A binder to this site had to cover a mostly helical surface where small polar and nonpolar side chains lay among acidic and basic ones, with partly hydrophobic loops alongside. The target was an AsnC family transcriptional regulator from Pseudomonadota, possibly a single domain of it. All structures and binding outcomes here were computed, and none was measured.

Target sequence: MHLTRYTDYSLRTLIYLGTRPEKLATIGEIATYHDISRNHLMKVVHQLGANGYIDTLRGKGGGIRLARPPKQIVVGDVVRSMEENMDIVACFQPDFNACVLAPACRLKTAMSEALQSFLATLDLYTLADLIGEQQKDMK

Starting binder, a 77-residue minibinder: NVFQRIHARHFRETMRAINEAFAEIMRRQKEARERGLTVGERRAIHDRIMAGLQRTLARLEAQHQRRMRRARRAAAQ

A model of the two together, with the target as the first chain:
């Protein structure tokens, strides 16, 4: 299983914003900090905004900020929103009856369990849990 | 055929058990976060439901093997 670059950049963007809550950040600033192409980051920011994770303030002096408190941003949900229709579990329902031959059905079952376990583990953590450890160290 | 039907039944039963357990984890994690439970407390909920799932999967596998043994014996007659 391979997460998209979109998901990696999304999590990095949310962490960046969460560790710097006091001011708006620009796309250029974040792109420079992470050494990410501006085009990729524009797509990430658009999707994060569409999913309600960030606010974009237009105009001069504008920028990007978290739309929700870090404690309300669940890591597993960010991954789900950026990885819509993850390839491993796609089409299970349409192939249900066709997946009656034992080895293929067992593989699909194992992959479904693994994927759901992966996401459920990430659901243990909020953005606040991730950045709170860094804030403690920064005292 | 009989073997195909036994495999299809097992697939449906195990997928249902997996999906129901993870749906329950998701519901309980949302409730736990709303109640302000710690990460450790949320992990305990996760682990309890996962343990229940593993017991269910073991039971379903045993049932499946019994159905397979019965079908094989019938085919040998």
């Amino acid at each position: 299983m391979h997460l998209t670059r979109y998901t990696d950049y999304s999590l990095r963007t949310l962490i960046y914003l969460g560790t710097r809550p006091e001011k708006l950040a620009t796309i250029g600033e974040i792109a420079t900090y992470h050494d990410i192409s501006r085009n990729h980051l524009m797509k990430v920011v658009h999707q994060l905004g569409a999913n309600g994770y960030i606010d974009t303030l237009r105009g001069k002096g504008g920028g990007i900020r978290l739309a929700r408190p870090p404690k309300q941003i669940v890591v597993g949900d960010v991954v789900r929103s950026m990885e819509e229709n993850m390839d491993i579990v796609a089409c299970f329902q349409p192939d249900f009856n066709a997946c009656v031959l034992a080895p293929a059905c067992r593989l699909k079952t194992a992959m479904s369990e693994a994927l759901q376990s992966f996401l459920a583990t990430l659901d243990l953590y909020t953005l606040a849990d991730l950045i709170g450890e860094q804030q403690k160290d920064m005292k | 055929n009989v073997f195909q039907r036994i495999h299809a039944r097992h697939f449906r039963e195990t997928m249902r058990a997996i999906n129901e357990a993870f749906a329950e984890i998701m519901r309980r994690q949302k409730e736990a976060r709303e109640r302000g439970l710690t990460v450790g407390e949320r992990r305990a909920i996760h682990d309890r439901i996962m343990a229940g799932l593993q017991r269910t999967l073991a039971r379903l596998e045993a049932q499946h093997q019994r159905r397979m043994r019965r079908a094989r014996r019938a085919a040998a007659q």

The binder's first helix ran from the target loop around F96 and V100 along the helical face bearing T109, E113, Q116 and A120. Its second helix reached target R106, E113, L124, Y125 and D129. Each candidate was built on the current lead, initially this starting design, and compared with it.

The first candidate, Q4D, brought no predicted change from the current lead. Near the start of the first helix, binder Q4 had rested against target V100, which the shorter aspartate only grazed. That contact seemed to matter little, and Q4 stayed.

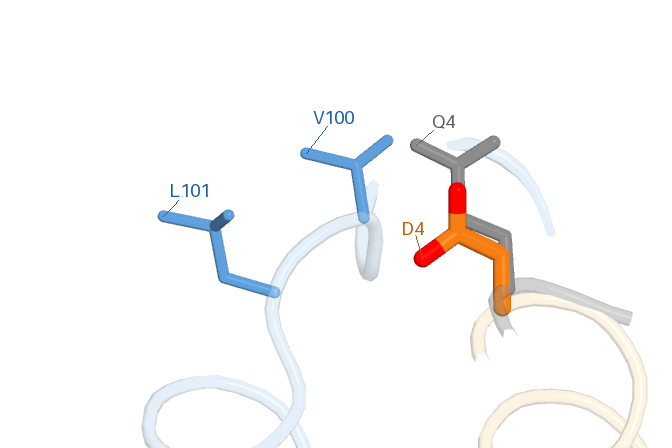
Q4D beside target V100 and L101, with the old side chain in gray, the new one in orange and target residues in blue. Throughout, dashed lines are the polar contacts of just the one model drawn; the description keeps to bonds found in a majority of the models.

Predicted binding after N19S was reduced. Binder N19, in the first helix, had hydrogen-bonded to target Q116, and serine may have been too short to do the same. The complex could not be modelled with confidence, so this remained an inference. The mutation was dropped.

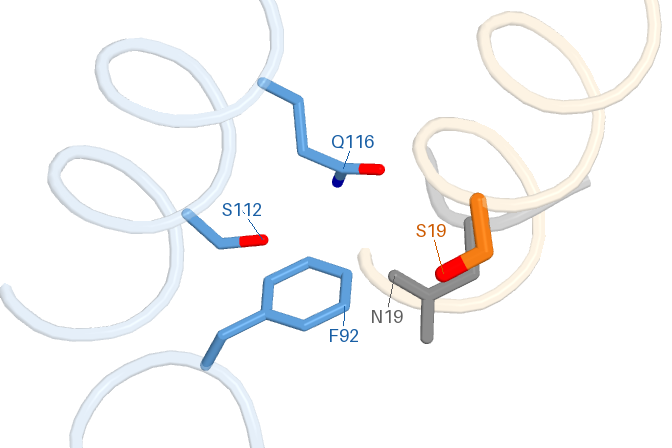
N19S with target F92, S112 and Q116.

I18A came out as probably looser than the current lead in the prediction. Binder I18 had lain against target E113, whose side chain offers nonpolar carbons beneath its charged tip. Alanine would cover less of that surface, although no reliable arrangement emerged to confirm it. I18 was retained.

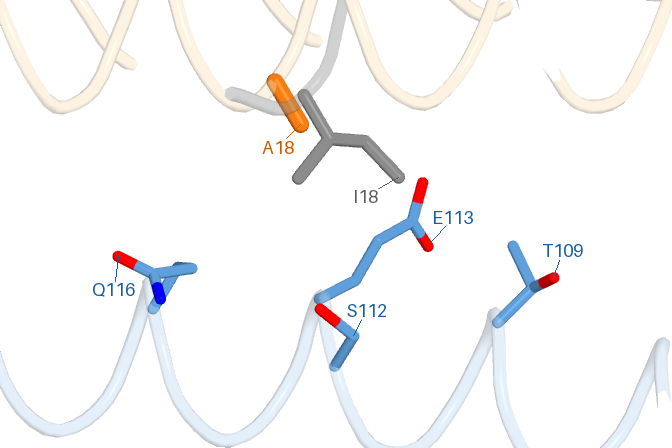
I18A with target T109, S112, E113 and Q116.

Taken alone, the E61Q variant was expected to bind less tightly than the current lead. Binder E61, on the second helix, had formed a salt bridge with target R106. Glutamine has nearly the same shape but no charge, suggesting that the charge mattered, though the variant's placement was uncertain. It was set aside.

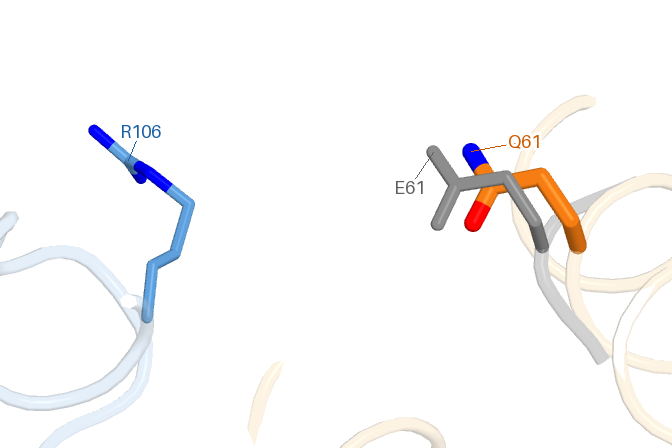
E61Q with target R106.

Following M15A, modelled binding was reduced. The flexible side chain of binder M15 had stretched from the first helix over target T109 and S112. Alanine plausibly left a gap above these small residues, but there was no trustworthy complex to inspect. Methionine stayed.

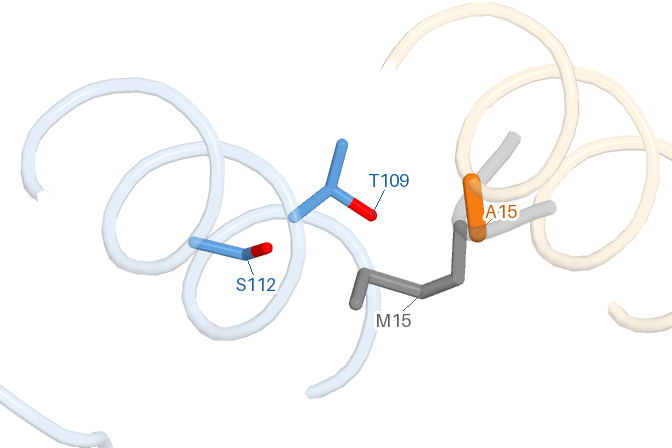
M15A with target T109 and S112.

The candidate combining Q4H and H7E was a predicted improvement on the current lead. Binder H4 only brushed target V100, where glutamine had sat more snugly, while E7 lay against target A102 as histidine had. These contacts did not explain the gain, and neither mutation could be credited alone. Both were carried into the new lead.

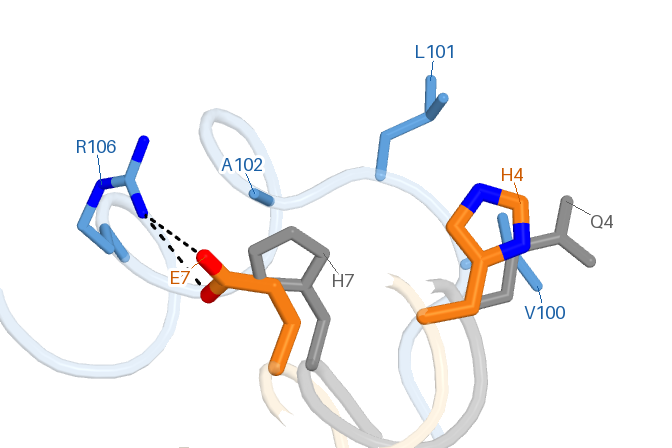
Q4H and H7E with target V100, L101, A102 and R106.

Computed binding after E7K was weaker. Binder E7 had touched target A102, whereas lysine found no lasting partner. A positive charge may have been unwelcome in the neighborhood of target R106, although no salt bridge had been seen for the glutamate. E7 was kept.

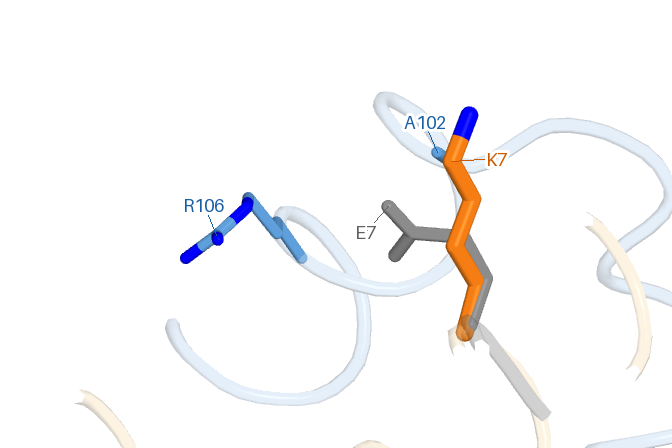
E7K with target A102 and R106.

F22Y was predicted to be about indistinguishable from the current lead. In the first helix, both the old and the new binder ring lay across target Q116, S117 and A120. The hydroxyl was apparently tolerated without adding anything, so F22 remained.

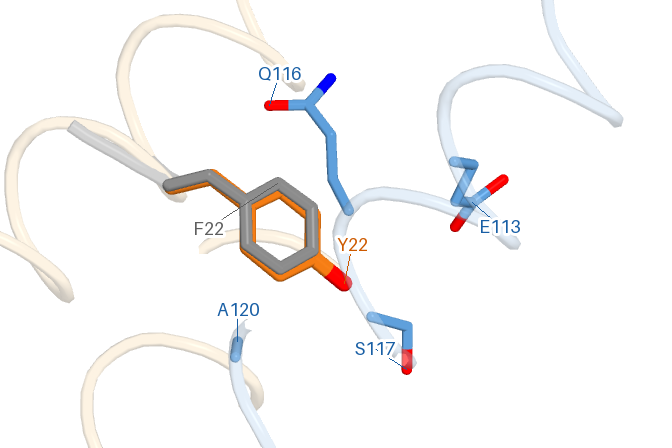
F22Y with target E113, Q116, S117 and A120.

On its own, H46M was expected to bind far less tightly than the current lead. Binder H46, on the second helix, had nestled against target A120 and L124. Methionine might seem suited to such nonpolar partners, yet it gave no dependable model of the complex. The flat shape or polar nitrogens of histidine may have been needed, and it was retained.

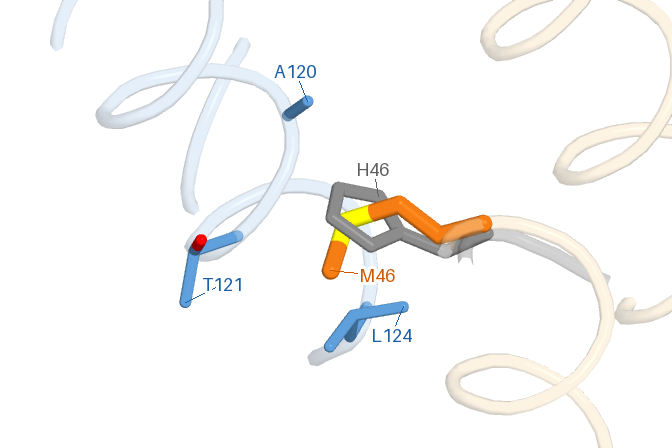
H46M with target A120, T121 and L124.

Following the paired mutations F11S and N19K, predicted binding was reduced. Binder F11 had fitted among target F96, C99, C105 and K108, while serine made only glancing contact with C105 and T109. Binder K19 barely reached target Q116 and lacked the asparagine's hydrogen bond. Lost nonpolar burial and lost polar pairing could each have contributed, and neither mutation was adopted.

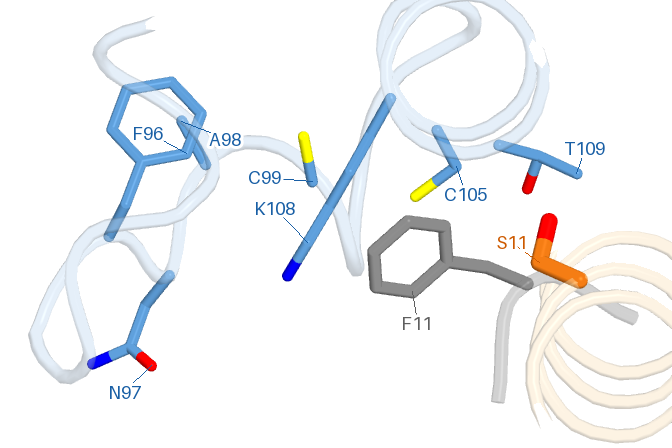
F11S with target F96, N97, A98, C99, C105, K108 and T109.

Q29L was a modelled improvement on the current lead. Farther along the first helix, binder Q29 had only skimmed target L124, whereas leucine settled against both D123 and L124. Binder M26 also came into contact with target R80. A compact hydrophobic side chain likely suited the target leucine better than an amide did. This candidate became the lead.

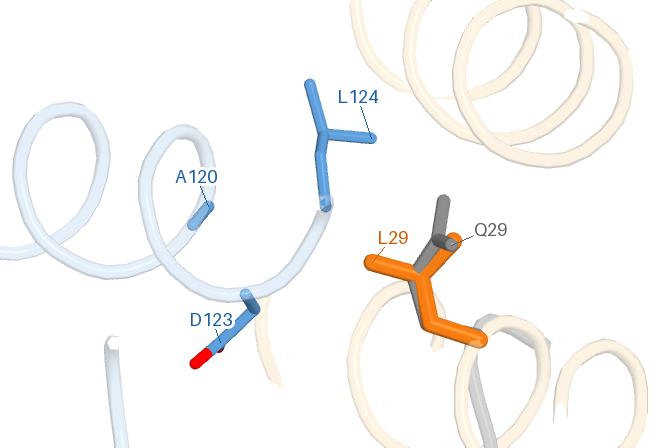
Q29L with target A120, D123 and L124.

After M26R, predicted binding improved. Binder M26 had leaned on target R80, and arginine kept that contact while forming a salt bridge with target D77. This put a positive charge close to that of R80, but the pairing with D77 evidently outweighed any repulsion. R26 joined the lead.

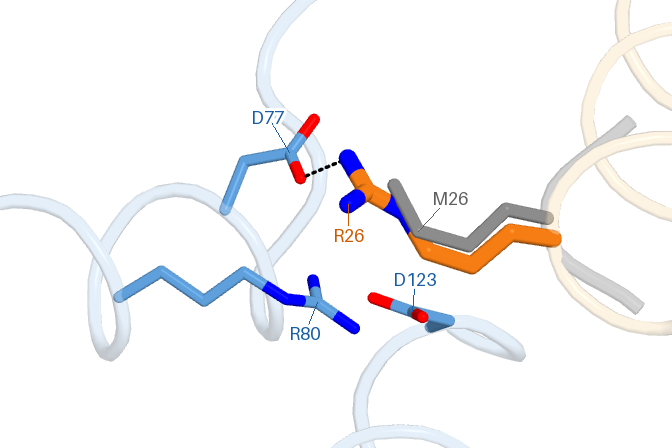
M26R with target D77, R80 and D123.

H64G was computed to bind about as well as the current lead. Binder H64, on the second helix, had hydrogen-bonded to target R106, and glycine made no persistent contact. That bond therefore looked dispensable, unlike the charge of binder E61 facing the same arginine. With nothing gained, H64 stayed.

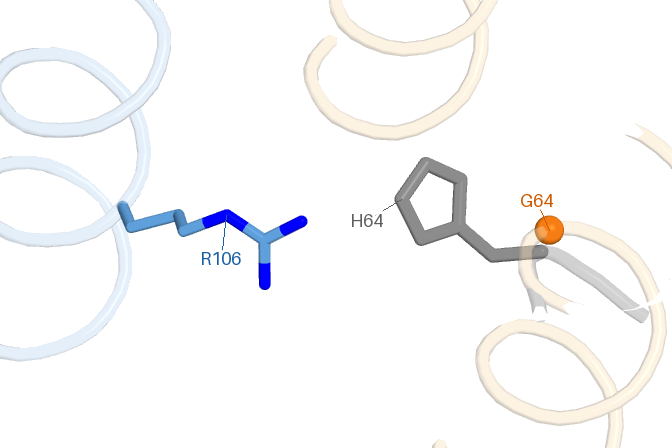
H64G with target R106.

By itself, the M50F variant was expected to bind roughly as tightly as the current lead. Binder M50, in the second helix, had just grazed target S117, and the ring only grazed E113 and S117. Elsewhere, binder H4 and E7 met target V100 and binder F11 met T109, while the bond from H64 to R106 disappeared. The extra bulk apparently found little to cover and was not kept.

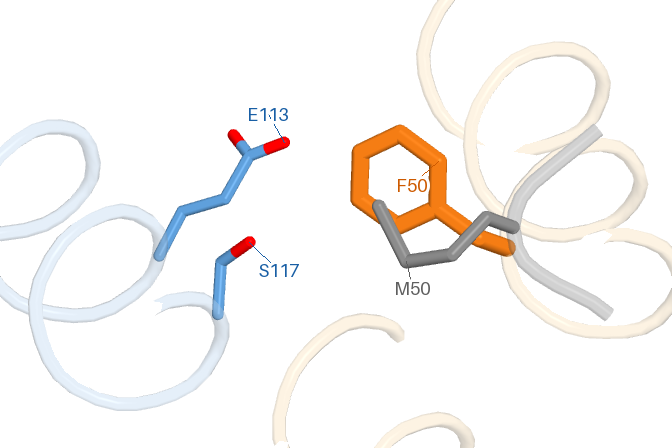
M50F with target E113 and S117.

Following F22Q, predicted binding was sharply reduced. Glutamine still touched target Q116 and A120 and added a hydrogen bond to D123, but left S117. Along the helix, binder H4, F11 and I18 picked up contacts, while F11 lost target C105, M15 lost T109 and N19 lost its bond to Q116. Since tyrosine had been tolerated, a broad aromatic face probably helped seat the whole helix. F22 was retained.

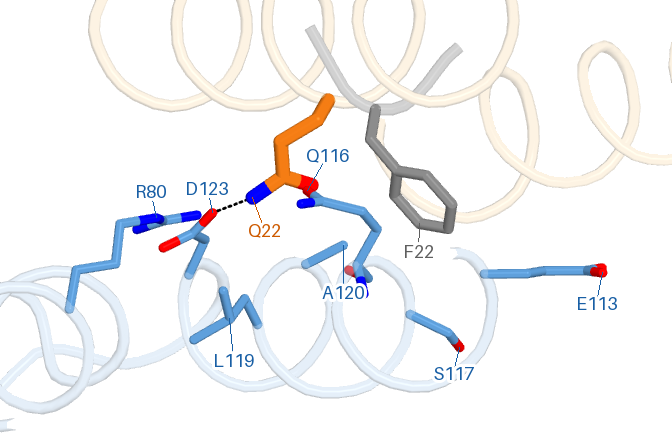
F22Q with target R80, E113, Q116, S117, L119, A120 and D123.

L29Y was a large predicted regression from the current lead. Like leucine, tyrosine lay against target D123 and L124, and it added a hydrogen bond to the backbone of A120. However, binder T14 lost target T109, H46 lost A120, and R33 lost its bond to the backbone of D123. The ring may have been too bulky for a spot that leucine filled better than glutamine, disturbing contacts on both helices. L29 stayed.

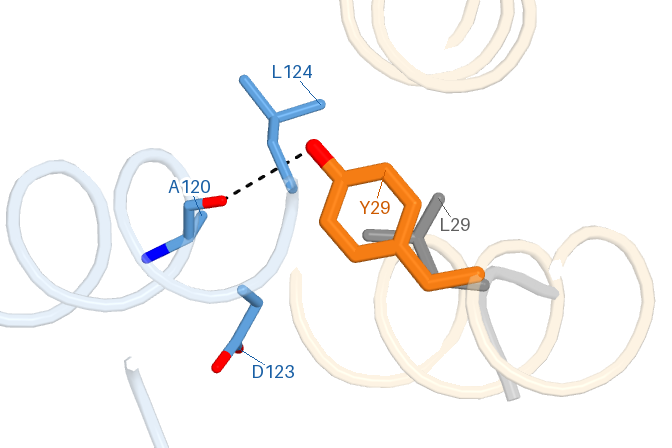
L29Y with target A120, D123 and L124.

Modelled binding after R12Q was essentially unchanged. Binder R12 had touched target F96 in the starting design, but had no stable partner in the current lead, and glutamine found none either. The bond from binder H64 to target R106 again vanished without evident cost. R12 was kept.

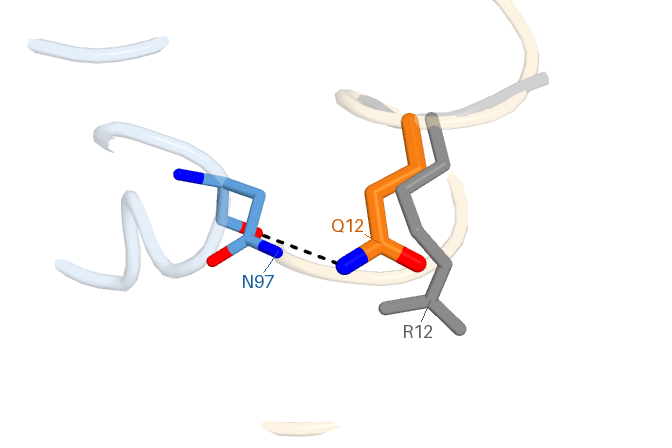
R12Q with target N97.

The best design overall carried Q4H, H7E, M26R and Q29L. It was predicted to bind far better than the start, with a confidently modelled interface.

Final binder: NVFHRIEARHFRETMRAINEAFAEIRRRLKEARERGLTVGERRAIHDRIMAGLQRTLARLEAQHQRRMRRARRAAAQ

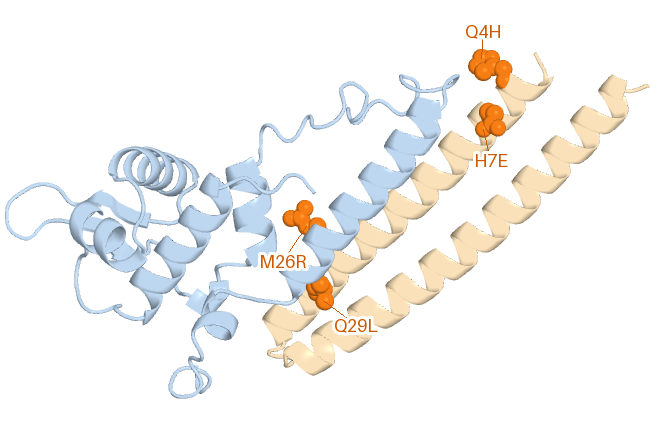
The final complex, with the target in pale blue, the binder in pale orange and side chains that differ from the start as orange spheres.

For this target, the predictions favored a well-filled first helix: methionine at binder position 15 over target T109 and S112, isoleucine at 18 against E113, an aromatic ring at 22 across Q116, S117 and A120, and leucine at 29 beside L124. Binder F11 sat by target C99 and C105, though it was never changed alone. The favored polar residues were binder N19 facing target Q116, R26 facing D77, E61 facing R106, and H46 against A120 and L124. Binder H4 and E7 helped as a pair, while positions 12, 50 and 64 tolerated the replacements tried. Binder R33, V39, R42, R43 and Q54 also made contacts but went untested.

The predictions argued against shrinking positions 15, 18 or 19, neutralizing 61, or placing lysine at 7, and most strongly against glutamine at 22, tyrosine at 29 and methionine at 46. A new hydrogen bond was not worth having when the surrounding fit suffered.